The target was the Fur family transcriptional regulator from Megasphaera cerevisiae.

Target sequence: MVLMDTICRIFEANHWHLTKRKRQVLQVLIDHQTECLTVCDIYRYAEKVYPGIGISTVYRNICLYYSLHILRKFSIYNKQNYYELIDPAHTDSHPYYICSQCGRMKGILDREVVEAFCNCKQKMMTDYAFHIESAKLVYYGICEACNTQEKNG

Starting binder sequence: PSLKYRKLMVDIKLIIKMYQEGEFEAPRINIRETPAMKEARGELFALIAAGDYAGFVRVLEAVGEANRNMKDKNVTEDDKEAVEDAEHAQ

The two are predicted to dock like this:
């Protein structure tokens, strides 16, 4: 899991001051770091916990964190971006699946699936002498809700 | 130019970036024009001059949402930080 102290060191190394608002947005990201979140998701969480925060403050800081390599960003089929904290101690996130119809993203937290993913990484490093710096596994498909609604539409 | 004006310009440019990068679902917006928006209208009309009318409308909708979240208030620490961050990044 990513800790605030790790982020503080990145800020110091890049000559950025970790202000109260920056700390608040980061805390939202830390509290939800097993999820991949859109800007709107982050704003909704932040507004509930830190009233008065604006979407421009949230987005400005998300852009900064991405530029400092604190966040990674990805999208599917040119839909809105999802953001995820980069954990240098665990460069792999758990696997995800994304519905190609609605863009909703769910984590796969099954221990066997997560360990199989990690075991593949380890085998590459041991059997192929390939140093993996990061890996991500995302399954693309159609969620149950969208599959049911397509039959009705 | 005043800090309030500089803050509005930072917000407008940021929301244009959000639109261009597909970062939001455009919510319903009641567009109310502040004095600072009147001063910034030239940059918004550049989208119309480029033929991106749908982009112009979506930016106005997002600016209205951003202005609703700011509310009518004196210059805040958030306003100062937004301007400082933009100038630091340059």

All structures and effects on binding were computed with a model rather than measured.

## Round 1: Leu14Arg and Glu23Val

The binder's Leu14, in helix 1, lay against target Ser56, Tyr59 and Arg60. Its loop residue Glu23 touched target Val39 and Tyr59 and hydrogen-bonded to Asn81 and Tyr83. Following these replacements, the target was predicted to be bound less well than by the starting design. No reliable pose emerged. An arginine beside target Arg60 might have been repelled, although neither replacement was tested alone.

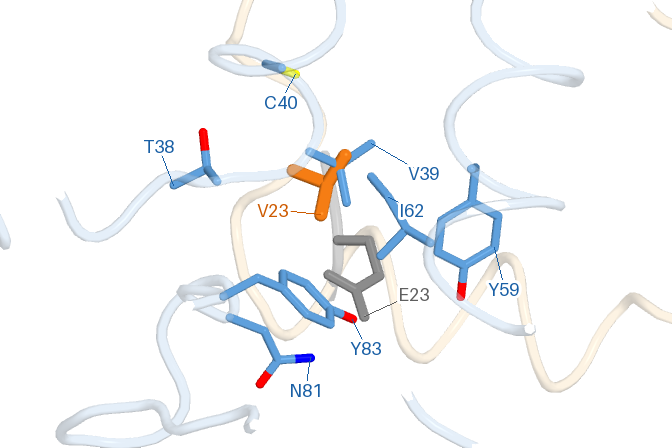
Glu23Val, overlaid on the earlier pose near target Val39, Tyr59, Asn81 and Tyr83, with the old side chain gray, the new one orange and target residues blue. The close-ups each come from a single predicted structure, whose polar contacts are dashed; the text counts only contacts that most of the models share.

## Round 2: Asp79Val and His88Gln

In binder helix 5, Asp79 had no steady contact, while His88 rested on target Trp16 and hydrogen-bonded to the His15 backbone. With this pair, the modelled association seemed to deteriorate. The binder could not be placed confidently, and either replacement might have been responsible.

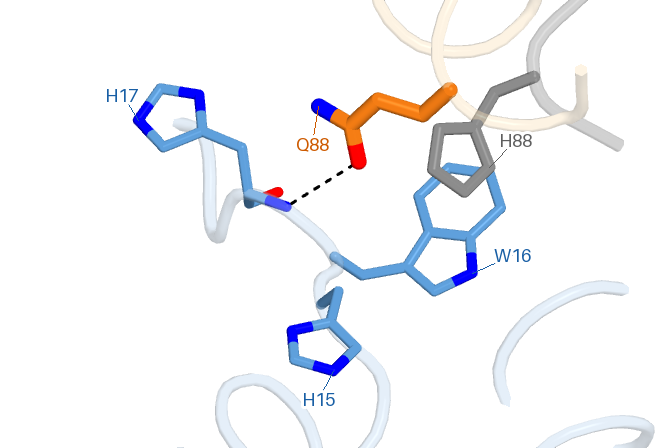
His88Gln beside target His15, Trp16 and His17.

## Round 3: Asp11Tyr and Lys17Glu

In binder helix 1, Asp11 grazed target Ser56, and Lys17 lay along Tyr59 and Cys63. Predicted binding went down, and the pose became uncertain. Glutamate may have covered the aromatic ring less well than lysine's longer chain, or the new tyrosine may have crowded Ser56.

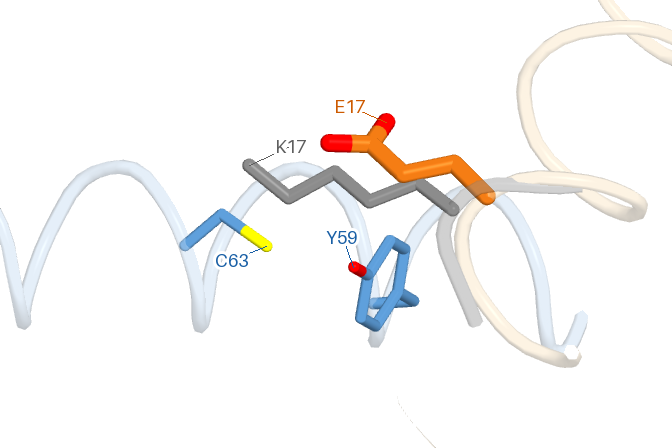
Lys17Glu beside target Tyr59 and Cys63.

## Round 4: Asp11His and Glu81Asp

Binder Asp11 lay at the edge of the interface, whereas Glu81, in helix 5, hydrogen-bonded to target Thr19 and formed a salt bridge with Lys22. Relative to the working design, the pair seemed to disfavor complex formation in the model. Without a dependable pose, the effects of a shorter acid and a new ring could not be separated.

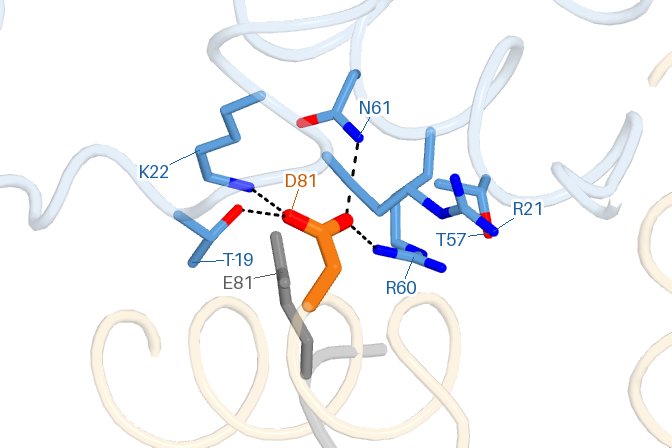
Glu81Asp among target Thr19, Arg21, Lys22 and Arg60.

## Round 5: Ala26Asn and Ile29Lys

Neither Ala26 nor Ile29, in binder helix 2, touched the target consistently. Given these replacements, the model expected improved binding, and both were carried forward. The new residues made no steady contacts either, so the contacts did not explain the gain.

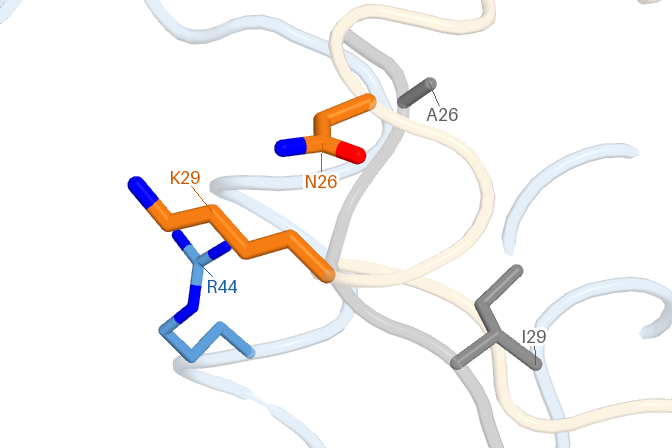
Ile29Lys and Ala26Asn near target Arg44, with the old binder overlaid on the new pose.

## Round 6: Glu81Asp

Binder Glu81, the partner of target Thr19 and Lys22, was now shortened on its own. The change seemed to hurt predicted binding. Aspartate kept both partners and added a salt bridge to target Arg60. However, binder Asp78 traded its salt bridge with target Arg21 for a hydrogen bond to Thr57, and binder Lys17 left target Cys63. The shorter side chain may have satisfied its partners at the expense of other contacts.

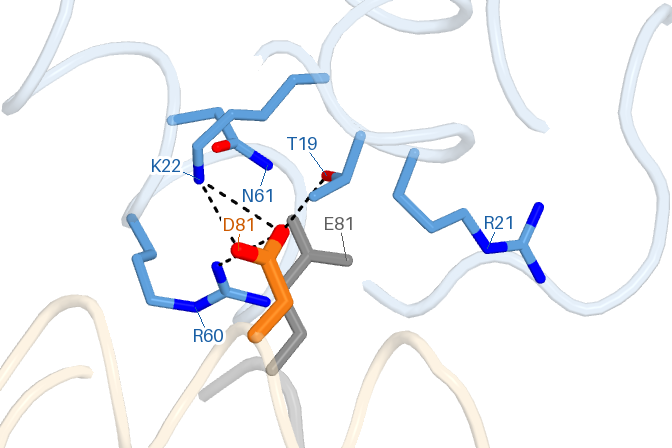
Glu81Asp with target Thr19, Lys22 and Arg60.

## Round 7: Asp85Ile and His88Phe

Binder Asp85, in helix 5, bridged target Lys22 and Arg60 and shared target Trp16 with His88. Following these replacements, the target was predicted to be bound far less well than by the working design. No credible pose remained. Hydrophobic side chains might suit tryptophan, but they could supply neither the salt bridges nor the histidine's hydrogen bond, which probably mattered more.

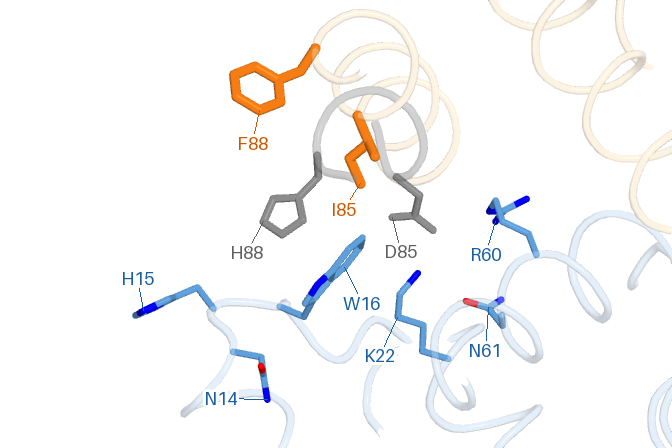
Asp85Ile and His88Phe, overlaid on the earlier pose near target His15, Trp16, Lys22 and Arg60.

## Round 8: Gly22Ala and Ala89Pro

The binder's loop residue Gly22 brushed target Gln80 and Asn81, and Ala89, in helix 5, brushed Trp16. With this pair, the computed association seemed to deteriorate sharply. The pose was unresolved, and such light contacts explained little. Alanine could have restricted the loop, or proline could have distorted the end of the helix.

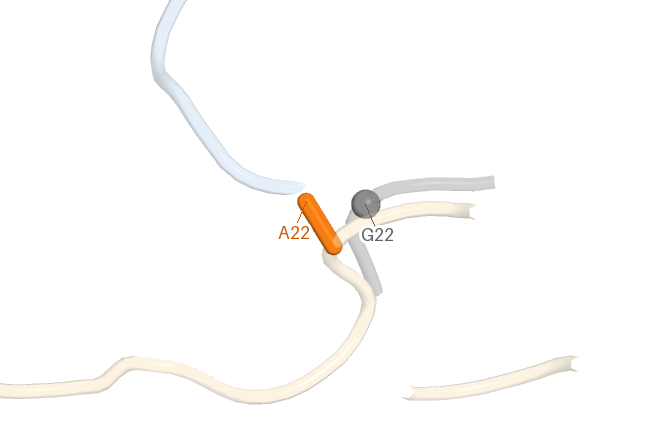
Gly22Ala, with no target residue near enough to draw.

## Round 9: Lys7Leu and Asp85Tyr

Binder Lys7, in helix 1, scarcely reached target Ser56, while Asp85 paired with target Lys22 and Arg60. Predicted binding went down steeply, and no trustworthy pose was found. As in round 7, removal of the acid was the likely cause, though a second replacement again accompanied it.

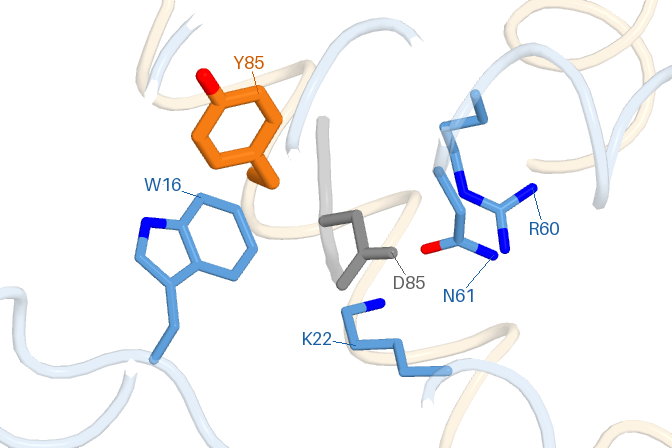
Asp85Tyr, overlaid on the earlier pose near target Trp16, Lys22 and Arg60.

## Round 10: Lys71Pro

Lys71 sat in a binder loop without steady target contact. Relative to the working design, proline seemed to favor complex formation strongly in the model, and it was retained. It made no steady contact itself, but binder Asp11 settled against target Ser56, and binder Glu25 gained a salt bridge with target Arg44. Proline may have acted indirectly by stiffening the loop.

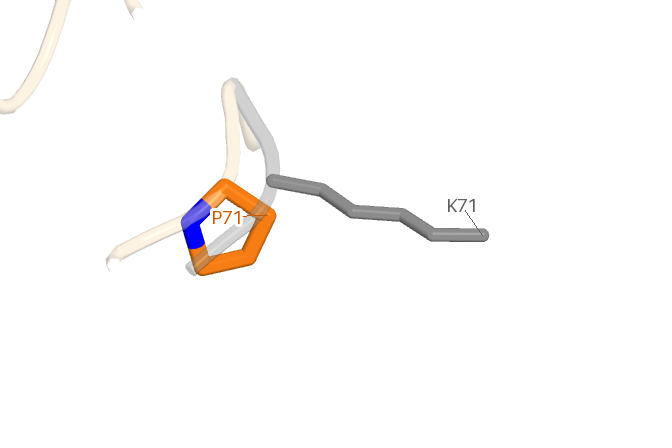
Lys71Pro, with no target residue within drawing range.

## Round 11: Glu21Arg and Glu25Gln

Binder Glu21, in helix 1, paired with target Lys73 and made a backbone hydrogen bond to Asn81. Glu25, in helix 2, engaged target Thr38, Cys40, Arg44 and Gln80, close to the like-charged Asp41. Given these replacements, the model expected greatly diminished binding. The pose shifted, with the new arginine hydrogen-bonded to target Tyr59 and the glutamine only skimming Gln80. Losing the salt bridges probably outweighed any relief of repulsion from Asp41.

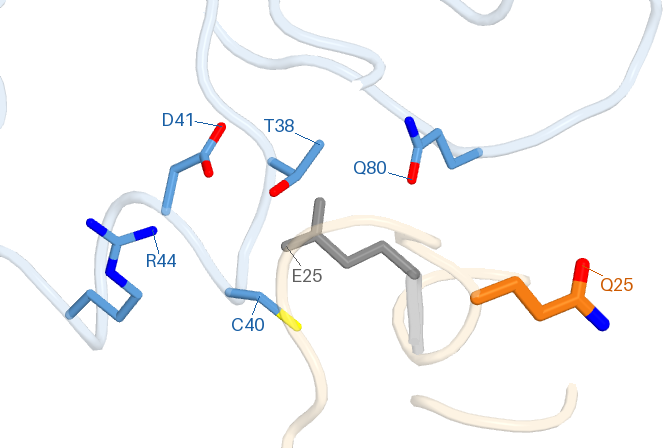
Glu25Gln near target Thr38, Cys40, Asp41, Arg44 and Gln80.

## Round 12: Glu23Val and Glu33Ser

Binder Glu23 still contacted target Val39, Tyr59, Asn81 and Tyr83, while Glu33, in helix 2, grazed Ile55 and Ser56. The change seemed to do essentially nothing to predicted binding and was not kept. In a shifted pose, valine just reached target Cys40, serine had no steady partner, and binder Glu21 lost target Lys73 but lay against Tyr59. Glu23 thus appeared dispensable, casting suspicion on Leu14Arg in round 1.

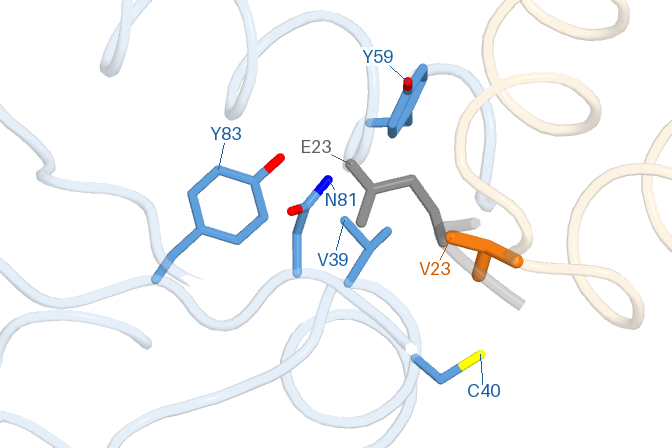
Glu23Val near target Val39, Tyr59, Asn81 and Tyr83.

## Round 13: Glu21Arg

Binder Glu21, paired with target Lys73, was now replaced alone. Following Glu21Arg, the target was predicted to be bound less well than by the working design. The backbone hydrogen bond to target Asn81 survived a shift in pose, but the salt bridges to target Lys73 and Arg44 did not. A positive charge probably suited the neighborhood of Lys73 poorly. The larger loss in round 11 suggested that Glu25Gln had carried its own cost.

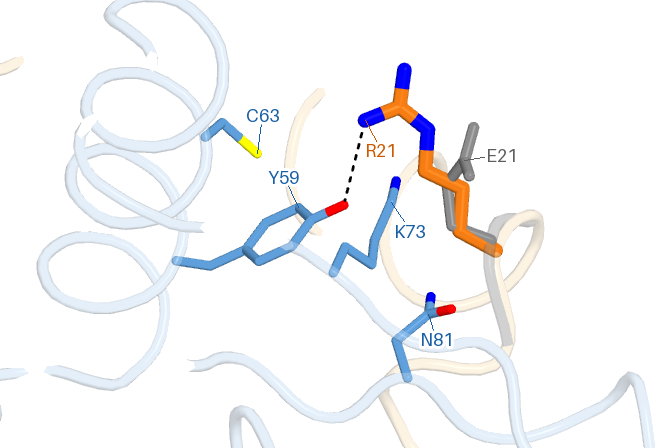
Glu21Arg near target Tyr59, Lys73 and Asn81.

## Round 14: Glu33Gln and His88Gln

Binder Glu33 lightly touched target Ile55 and Ser56, and His88 by now only rested on Trp16. With this pair, the modelled association seemed to improve, and both entered the working design. Gln33 hydrogen-bonded to target Tyr43 and the Ile55 backbone, while Gln88 kept Trp16 and hydrogen-bonded to the His15 backbone. As the pose shifted, binder Asn26 met target Val39 and Ile55, and binder Lys29 met target Tyr43. Glutamine's amide can donate hydrogen bonds, unlike a carboxylate, which may have helped at position 33, but neither replacement could be credited alone.

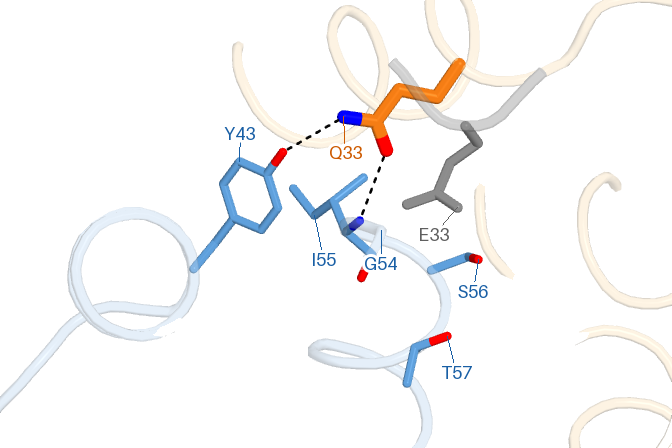
Glu33Gln beside target Tyr43, Ile55 and Ser56.

## Round 15: Leu14Ile

Binder Leu14 still lay against target Ser56, Tyr59 and Arg60. With isoleucine, predicted binding stayed about level, and leucine was kept. Isoleucine touched only Tyr59, while binder Asp11 gained a hydrogen bond to target Ser56 and binder Lys17 left target Cys63. Hydrophobic cover of Tyr59 seemed to matter more than exact shape.

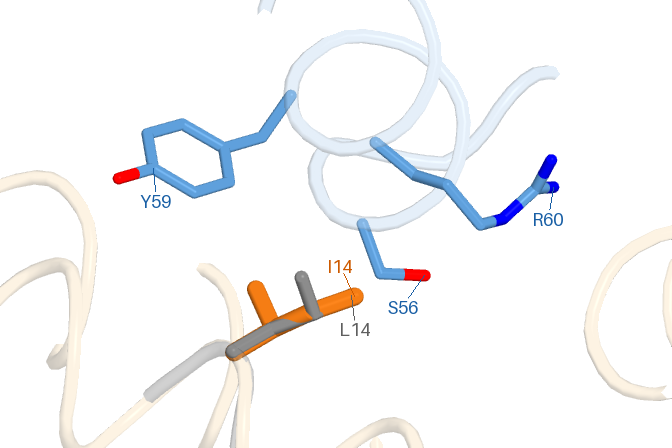
Leu14Ile against target Ser56, Tyr59 and Arg60.

## Round 16: Asp85Asn

Binder Asp85 touched target Trp16 and bridged Lys22 and Arg60. Relative to the working design, asparagine seemed to strongly disfavor complex formation in the model. No reliable pose was obtained. Because asparagine preserved the size but removed the charge, this round pointed to charge as the requirement, consistent with rounds 7 and 9.

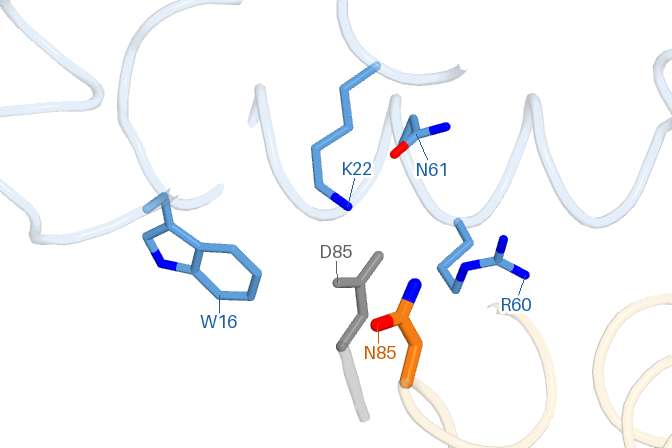
Asp85Asn near target Trp16, Lys22 and Arg60.

## Round 17: Glu21Asn and Glu23Lys

Binder Glu21 hydrogen-bonded to target Tyr59 and Asn81 and paired with Lys73, whereas Glu23 now only brushed Cys40 and Gln80. Given these replacements, the model expected much diminished binding. Neither new residue held a contact, and the shifted pose drew binder Leu14 off the target. Losing the acid at position 21 probably contributed, although the new lysine may also have done so.

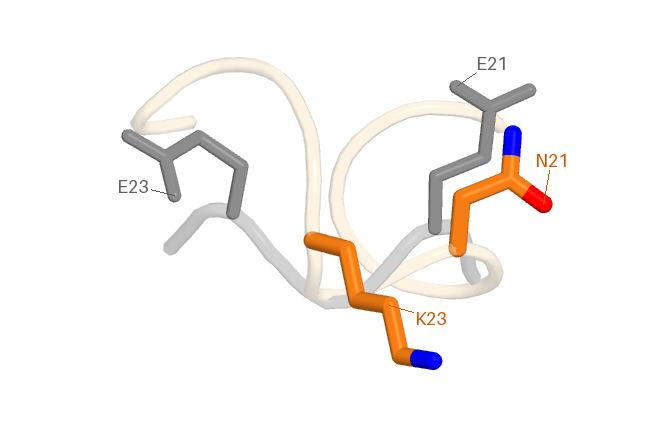
Glu21Asn and Glu23Lys, with the old binder overlaid on the new pose and no target residue near enough to draw.

## Round 18: Ile16Lys and Glu87Ala

Neither Ile16, in binder helix 1, nor Glu87, in helix 5, had steady target contact. The change seemed to hurt predicted binding severely. The new residues also stayed clear of the target, but the pose moved, and binder Asn26 and Lys29 lost their hold on target Val39, Ile55 and Tyr43. Lysine may have disturbed the binder's own packing, though the contacts did not establish this.

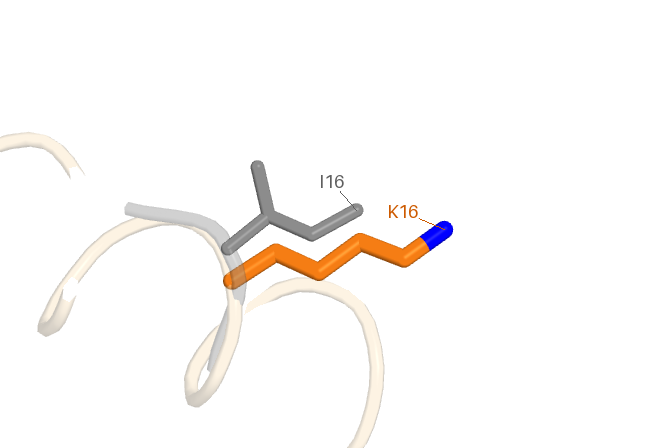
Ile16Lys, with no target residue close enough to show.

## The resulting design

The best design carried Ala26Asn, Ile29Lys, Glu33Gln, Lys71Pro and His88Gln. It was predicted to bind far better than the starting design, with a confidently modelled interface.

Final binder sequence: PSLKYRKLMVDIKLIIKMYQEGEFENPRKNIRQTPAMKEARGELFALIAAGDYAGFVRVLEAVGEANRNMPDKNVTEDDKEAVEDAEQAQ

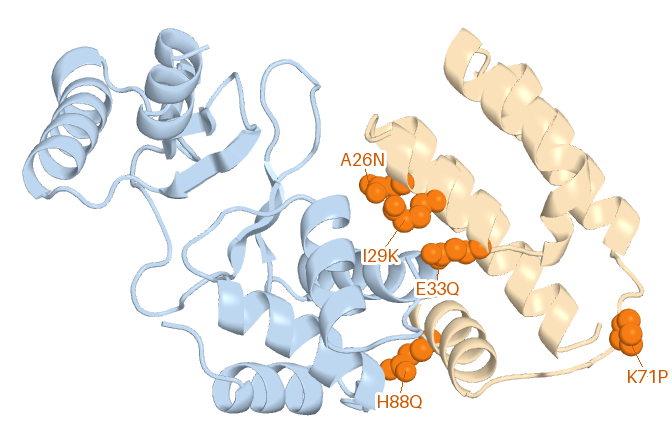
The final complex, with the target pale blue, the binder pale orange and the replaced side chains as orange spheres.

The predictions favored acids facing the target's basic patch: binder Asp85 against Lys22 and Arg60, Glu81 rather than aspartate against Thr19 and Lys22, and Asp78, never itself replaced, against Arg21. Around target Tyr59, they favored leucine or isoleucine at binder position 14, flanked by Lys17 and Met18, with Glu21 reaching target Lys73. In the best design, binder Asn26, Lys29, Asn30 and Gln33 covered target Val39, Tyr43 and Ile55, and binder Gln88 engaged target His15 and Trp16, with both glutamines hydrogen-bonding to the target backbone.

Away from the interface, the predictions favored proline at binder position 71. They weighed against neutralizing Asp85 or reversing the charge at position 21 and, less certainly because the replacements were paired, against arginine at 14, lysine at 16, alanine at 22 and proline at 89.